# Mutating a nanobody against RsfS

The target is the ribosomal silencing factor RsfS from Alphaproteobacteria. The site considered here spans several strands, the helical surface beside them and nearby loops.

Target sequence: MQPRDSADVVLDLILKRLDDMKAEETVTIDLRGKSAFSDYMVITTGRSNRHVGSLAETVAKGLKESGNKKLHIEGLPNCDWVLIDTGEVIVHVFRPEVREFYNLERLWTQSPGDDKIELKAV

Starting nanobody sequence: EVQLVESGGGLVQPGGSLTLSCAASGFKSSILKMAWYRQAPGKKRELVAGVYGGYLATYMDSVKGRFTISRDNAKNSVYLQMNSLRAEDTAVYYCAAAAWSNIFQEYWGQGTLVTVSS

A model of the two together, with the target as the first chain:
Amino acid sequence: MQPRDSADVVLDLILKRLDDMKAEETVTIDLRGKSAFSDYMVITTGRSNRHVGSLAETVAKGLKESGNKKLHIEGLPNCDWVLIDTGEVIVHVFRPEVREFYNLERLWTQSPGDDKIELKAV
Amino acid sequence: EVQLVESGGGLVQPGGSLTLSCAASGFKSSILKMAWYRQAPGKKRELVAGVYGGYLATYMDSVKGRFTISRDNAKNSVYLQMNSLRAEDTAVYYCAAAAWSNIFQEYWGQGTLVTVSS
Repeated sequence: MQPRDSADVVLDLILKRLDDMKAEETVTIDLRGKSAFSDYMVITTGRSNRHVGSLAETVAKGLKESGNKKLHIEGLPNCDWVLIDTGEVIVHVFRPEVREFYNLERLWTQSPGDDKIELKAV
Repeated sequence: EVQLVESGGGLVQPGGSLTLSCAASGFKSSILKMAWYRQAPGKKRELVAGVYGGYLATYMDSVKGRFTISRDNAKNSVYLQMNSLRAEDTAVYYCAAAAWSNIFQEYWGQGTLVTVSS
């Protein structure tokens, strides 16, 4: 039998905190079977650099309080795009303009039959 | 003092394979993206493949299924495995990178020549 899925617990914590702080257009991508290193990717938007920073802070705080010691964060203090890597879940918090410019979730969900974006643990 | 150094270019027969490597040094923060571009004589430089945010890879249409990009974050290195090479793949291949400290500032290597010819 499959063991307890701790990634789902981490994911639920992240999504709760993002929702509490009014993150916009949150998308969760299931990476299981596609990546050897992470189970989920979460992409979300803060309305401004300050909001992006607040979202990142509340998520990081919640994870640290739950005992996550291997939390890796990039994109501070500018907060145009913040990455939070928990191991199990990778979180991307964007300003709207940066999210549109990079269009990461579109690359994952491109045209039928043609689009496979290769997930690589790098 | 940021430096990107490409290697692995050379002469190869059609249908052959090469692996390009790019090592980055001098960055003061973690690297957000690493990508390979190429430029053939008389042509504009084009994006071949890129890795963004550590996990997202993208490819130009003509190389999908033949080329694979990968990244080693611990070594700040990116690799391009090129299989089923064709004459049209002949170009100087450039490594480019951007860091989290300024996601819009790109840095470039000096390039490595790939020649696909009998």

Every structure and outcome here is computed, so each judgement about binding is a model's prediction and not a measurement. Residues are numbered sequentially along each chain, without an antibody numbering scheme. Each mutant is built on, and compared with, the best design so far, called the reference. At first this is the starting nanobody, which the model cannot place on RsfS with confidence.

## The three CDR loops

S30Q lengthens a small polar side chain in CDR1, where the serine has no reliable contacts to read. The mutant ranks worse than the reference. Its placement is also uncertain, so the structure offers no explanation.

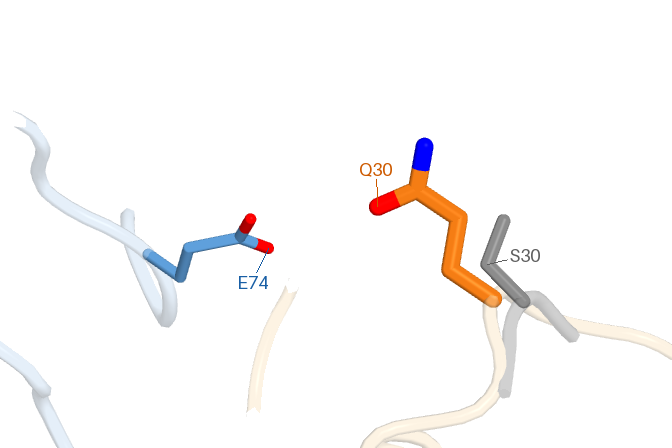
S30Q near target E74, with the old binder laid onto the new pose; the old side chain is gray, the new one orange and target residues blue. Each close-up shows one of several predicted models, with close polar atoms joined by dashes; only those that persist from model to model count as bonds in the text.

W100Q exchanges a large CDR3 aromatic, with no established partner, for a polar amide. By the model, this mutant is less likely to bind. It finds no dependable pose, and the drop cannot be traced to a particular contact.

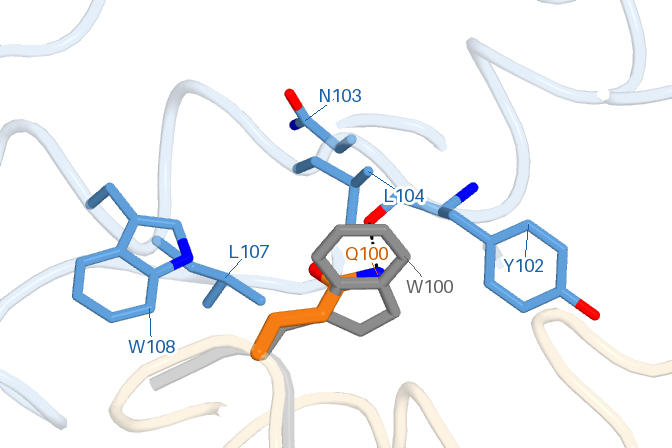
W100Q with target Y102, N103, L104, L107 and W108, the old binder laid onto the new pose.

L56V shortens a CDR2 leucine, whose contacts are likewise unknown, and moves its branch point next to the backbone. It scores below the reference. Where the nanobody sits remains unresolved.

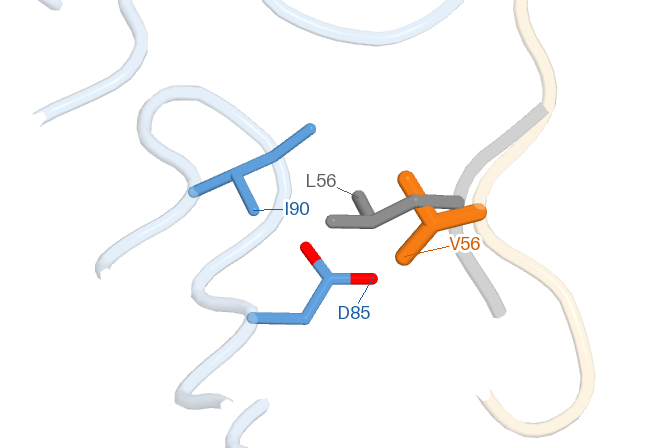
L56V with target D85 and I90, the old binder overlaid on the new pose.

G54W/L56W/I103M puts two tryptophans in CDR2 and a flexible methionine in CDR3, all at positions without assigned partners. The combination is predicted to be damaging. The added nonpolar surface yields no convincing complex, and no single mutation can be blamed.

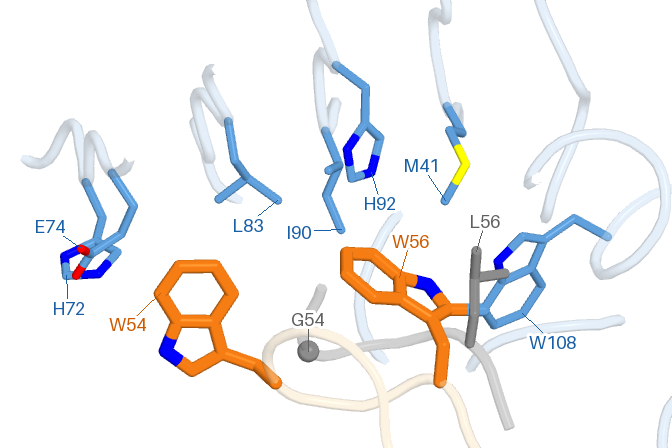
L56W and G54W with target M41, H72, E74, L83, I90, H92 and W108.

## Along CDR2

T58E, still on the starting sequence, replaces a threonine of uncertain contacts with a longer, negatively charged side chain. The mutant ranks better and becomes the reference. The model now settles on a pose, in which binder E58 forms a salt bridge with target R106 and rests against target L107. Pairing a carboxylate with this helical arginine probably helps fix the nanobody's orientation.

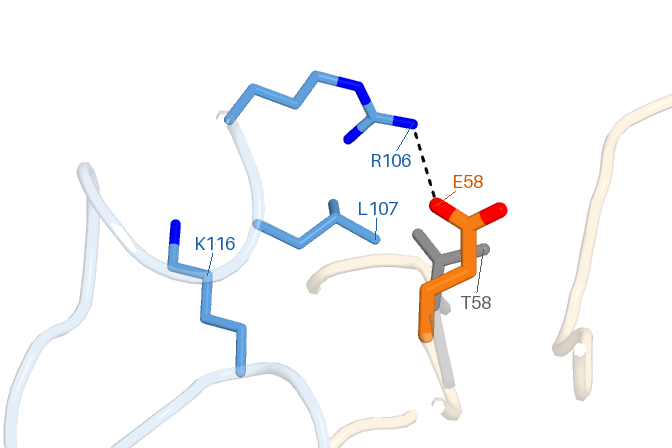
T58E with target R106, L107 and K116.

E58I puts a branched hydrocarbon in place of the glutamate that meets target R106 and L107. This scores below the reference, so E58 stays. The pose shifts, and binder I58 lies against target W108 and L119. Those nonpolar contacts apparently do not make up for the charge pair, which neither isoleucine nor threonine can form.

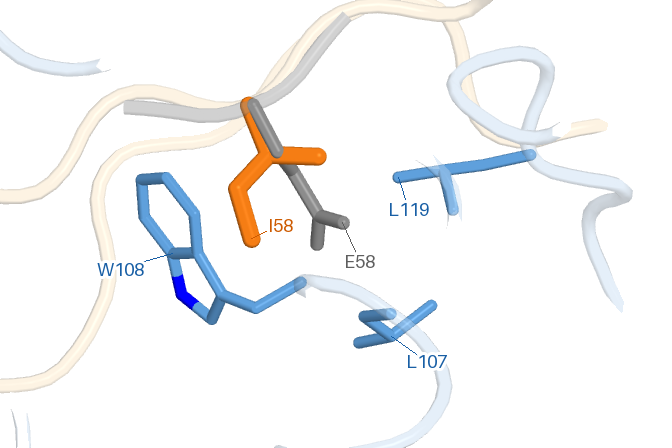
E58I with target L107, W108 and L119, the old binder laid onto the new pose.

Y55V removes the ring from a binder residue whose backbone hydrogen-bonds to that of target K120. The mutation is predicted to be damaging, and the model no longer places the nanobody reliably. Valine has the same backbone groups, so the tyrosine side chain may be needed to hold this part of CDR2 in position.

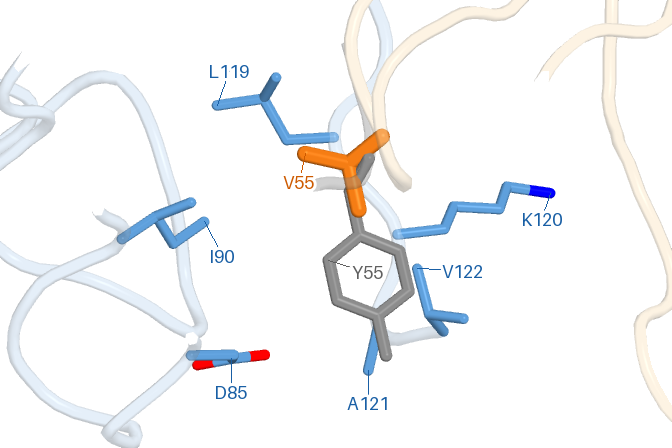
Y55V with target D85, I90, L119, K120, A121 and V122.

G53A adds a methyl group to a CDR2 glycine that only grazes target L83. The mutant is more likely to bind, by the model, and A53 joins E58 in the reference. The alanine just brushes target H92, too little contact to explain the gain. One possibility is that alanine, with less backbone freedom than glycine, steadies the loop.

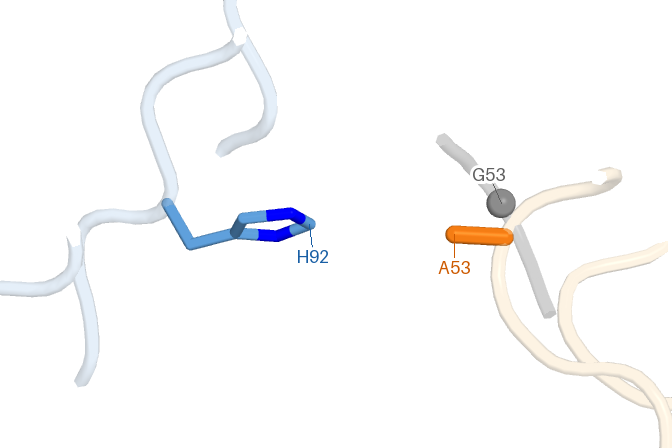
G53A beside target H92.

## Side chains across the binding face

F104L trades the CDR3 phenylalanine that leans on target V98 for a smaller, aliphatic residue. It ranks worse. Binder L104 keeps no consistent contact with RsfS, which suggests that leucine falls short of the target helix from this version of the loop.

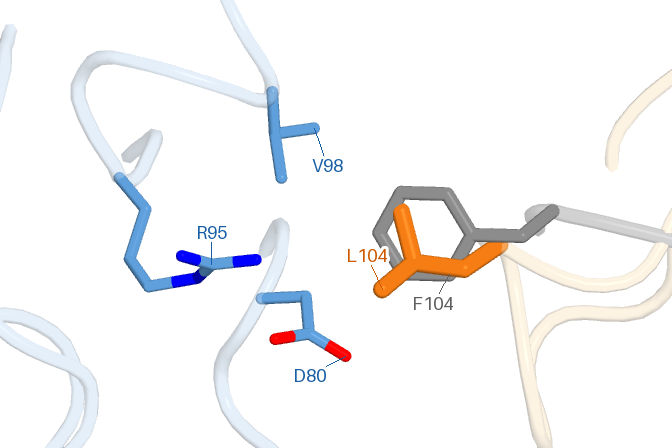
F104L with target D80, R95 and V98.

K33R keeps the positive charge at a CDR1 position where lysine has no lasting contact with the target. The mutant scores below the reference. Arginine finds no stable partner either, leaving the result unexplained by contacts.

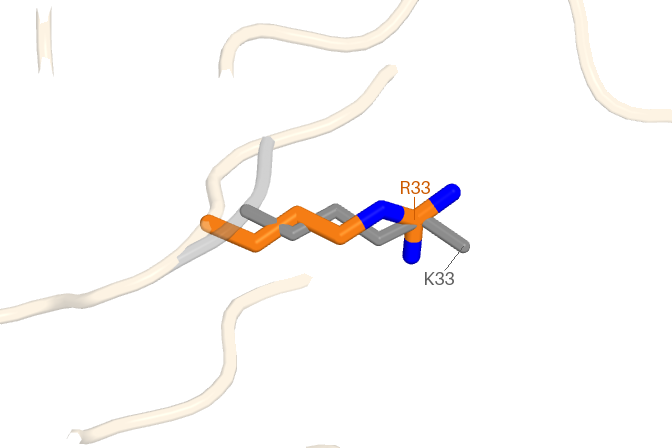
K33R, with no target residue near enough to draw.

L56Q places an amide where the CDR2 leucine now sits against target M41 and W108. By the model, the mutant is far less likely to bind, and it loses its well-defined pose. Methionine and tryptophan form a largely nonpolar surface, where glutamine would probably give up water without gaining enough hydrogen bonds in return.

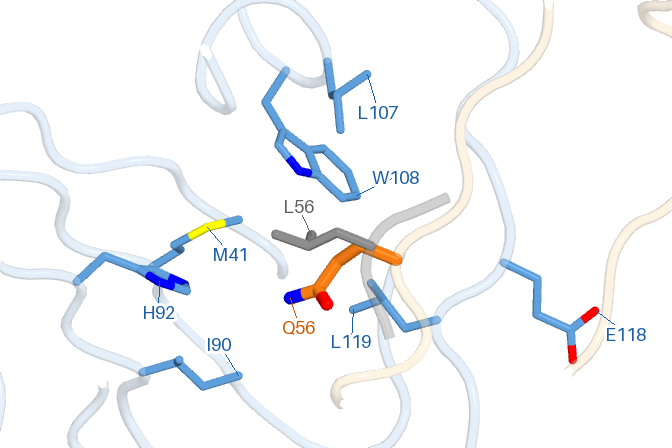
L56Q laid onto the earlier design's pose, with target M41, I90, H92, L107, W108, E118 and L119.

W100F shrinks the CDR3 aromatic that covers target E74, G75, W81 and L83. The mutant ranks far worse. Binder F100 retains the first three partners but misses target L83, while elsewhere binder L32 picks up target Y102 and binder I103 picks up target D80. The full reach of the indole seems to matter, and new contacts elsewhere do not compensate.

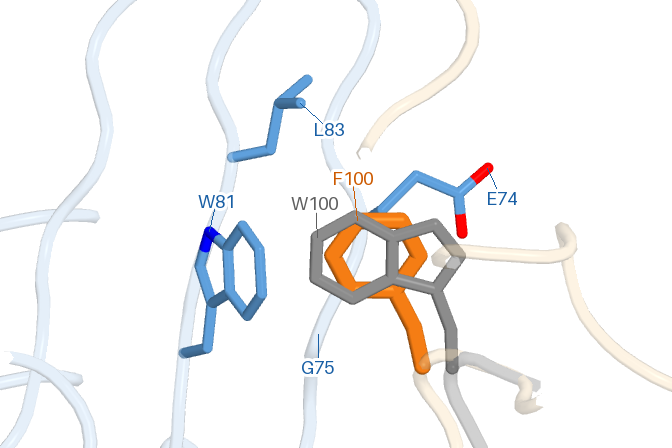
W100F with target E74, G75, W81 and L83.

A98S adds a hydroxyl to a CDR3 alanine that has no regular partner on RsfS. It is predicted to be tolerated, ranking about level with the reference, which keeps A98. The serine does not engage the target either, so the interface probably registers little difference.

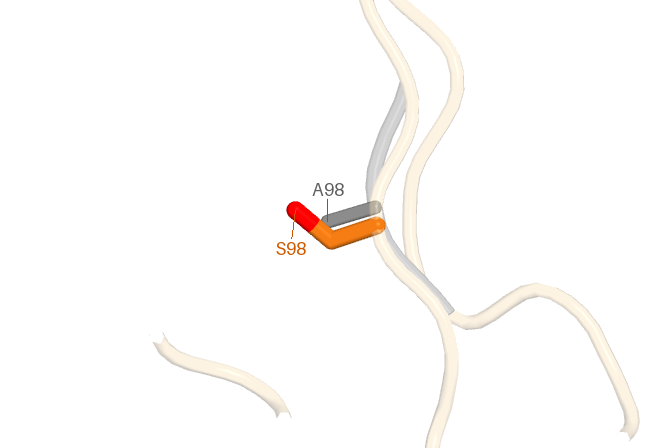
A98S, with no target residue within drawing distance.

## CDR3 and CDR1

K33R/I103P/F104L combines two mutations already tried singly with a proline in CDR3. In the reference, binder K33 has no steady partner and binder F104 touches target V98. Binder I103 lies against target W81 and V98, and its backbone hydrogen-bonds to target Y102. The triple mutant scores above the reference, and all three mutations are carried forward.

Binder R33 now meets target Y102. Binder P103 keeps the backbone hydrogen bond and nestles among target D80, W81, V98 and Y102, while binder L104 reaches target E97, V98 and F101. Binder L32 also gains target Y102. In exchange, binder Y52 leaves target L104, binder L56 leaves target M41, and binder S101 loses a backbone hydrogen bond to target N78.

K33R and F104L each rank worse alone on the same background, so their effect depends on context. Proline may shape CDR3 so that leucine and arginine can reach the target helix, but I103P is not tested alone and the gain belongs to the combination.

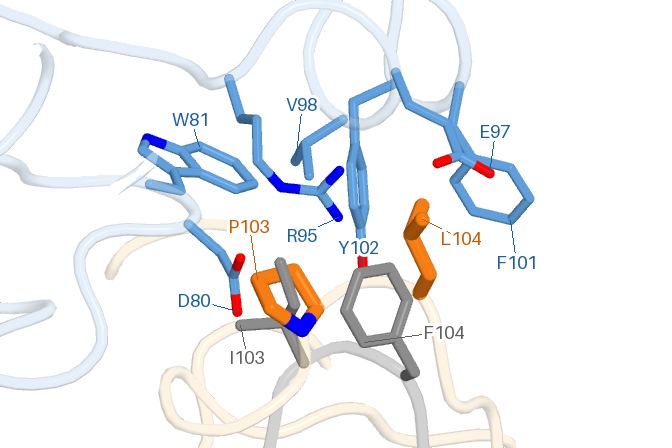
I103P and F104L with target D80, W81, R95, E97, V98, F101 and Y102.

L32A trims the CDR1 leucine that touches target W81 and Y102 down to a methyl group. The mutation is predicted to be advantageous and enters the reference. Binder A32 keeps only target W81, but binder Y52 and L56 regain target L104 and M41, respectively, and binder Y59 forms a main-chain hydrogen bond with the backbone of target K116. Less bulk in CDR1 plausibly lets CDR2 seat more closely.

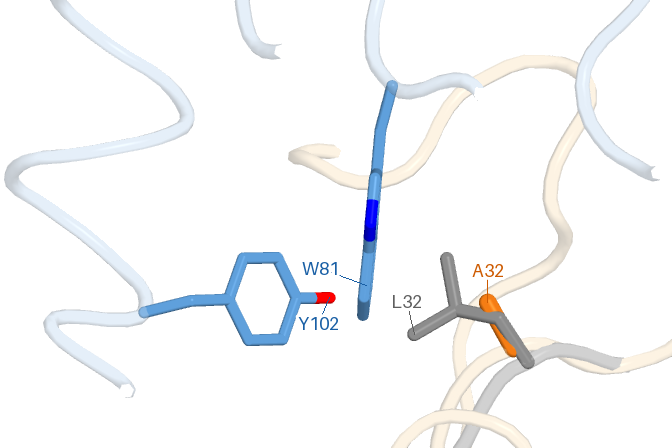
L32A with target W81 and Y102.

## CDR2 at the target's strands

Y55F removes only the hydroxyl from the binder's tyrosine. In the current reference, Y55 lies against target M41, I90, H92 and L119, hydrogen-bonds to that histidine, and pairs its backbone with that of target K120. The mutant ranks worse, so tyrosine stays.

Binder F55 touches only target M41 and I90, and neither hydrogen bond remains. Binder L56 gains target L107, but binder A57 loses target K120, and binder Y59 loses both its backbone bond to target K116 and its contact with target E118. The hydroxyl's bond to target H92 probably positions the ring and the CDR2 stretch that follows it, a role valine could not fill either.

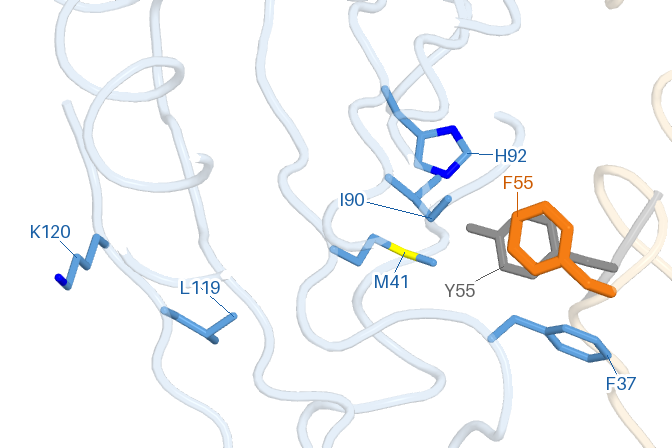
Y55F with target F37, M41, I90, H92, L119 and K120.

## The whole interface

The best design overall carries L32A/K33R/G53A/T58E/I103P/F104L. It ranks far better than the starting nanobody, and its interface is predicted with confidence.

Final nanobody sequence: EVQLVESGGGLVQPGGSLTLSCAASGFKSSIARMAWYRQAPGKKRELVAGVYAGYLAEYMDSVKGRFTISRDNAKNSVYLQMNSLRAEDTAVYYCAAAAWSNPLQEYWGQGTLVTVSS

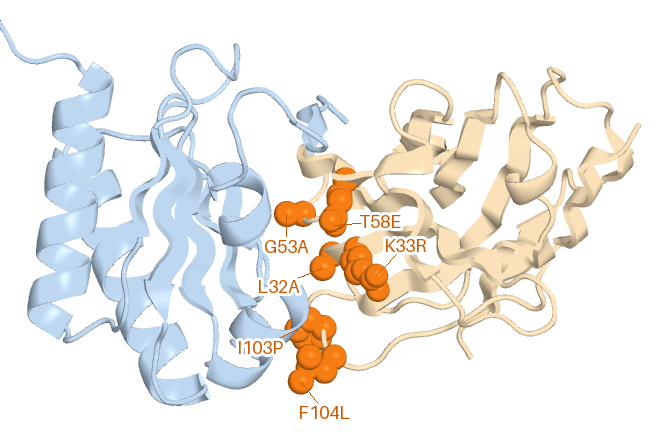
The final complex, with RsfS pale blue, the nanobody pale orange and side chains that differ from the start as orange spheres.

The predictions favor a binder that lays CDR2 along the target's C-terminal stretch, with binder Y55, A57 and Y59 pairing backbone to backbone with target K120, E118 and K116, respectively. Binder framework residues K64, I69 and R71 extend this contact, and binder D61 sits near the like charge of target D114, though no mutant tests these framework positions.

Within CDR2, the favored side chains are a tyrosine at 55 to hydrogen-bond with target H92, a nonpolar leucine at 56 against target M41, W108 and L119, and a glutamate at 58 opposite target R106. Alanine is preferred to glycine at 53. In CDR3, the model favors tryptophan at 100, broad enough to span target E74, G75, W81 and L83. Binder R33, P103 and L104 are favored as a set against the target helix bearing V98 and Y102, with a small alanine at binder position 32 beside target W81.

The predictions argue against removing the binder's hydroxyl or ring at 55, placing a polar amide at 56, losing the negative charge at 58, shrinking the tryptophan at 100, or introducing K33R or F104L alone.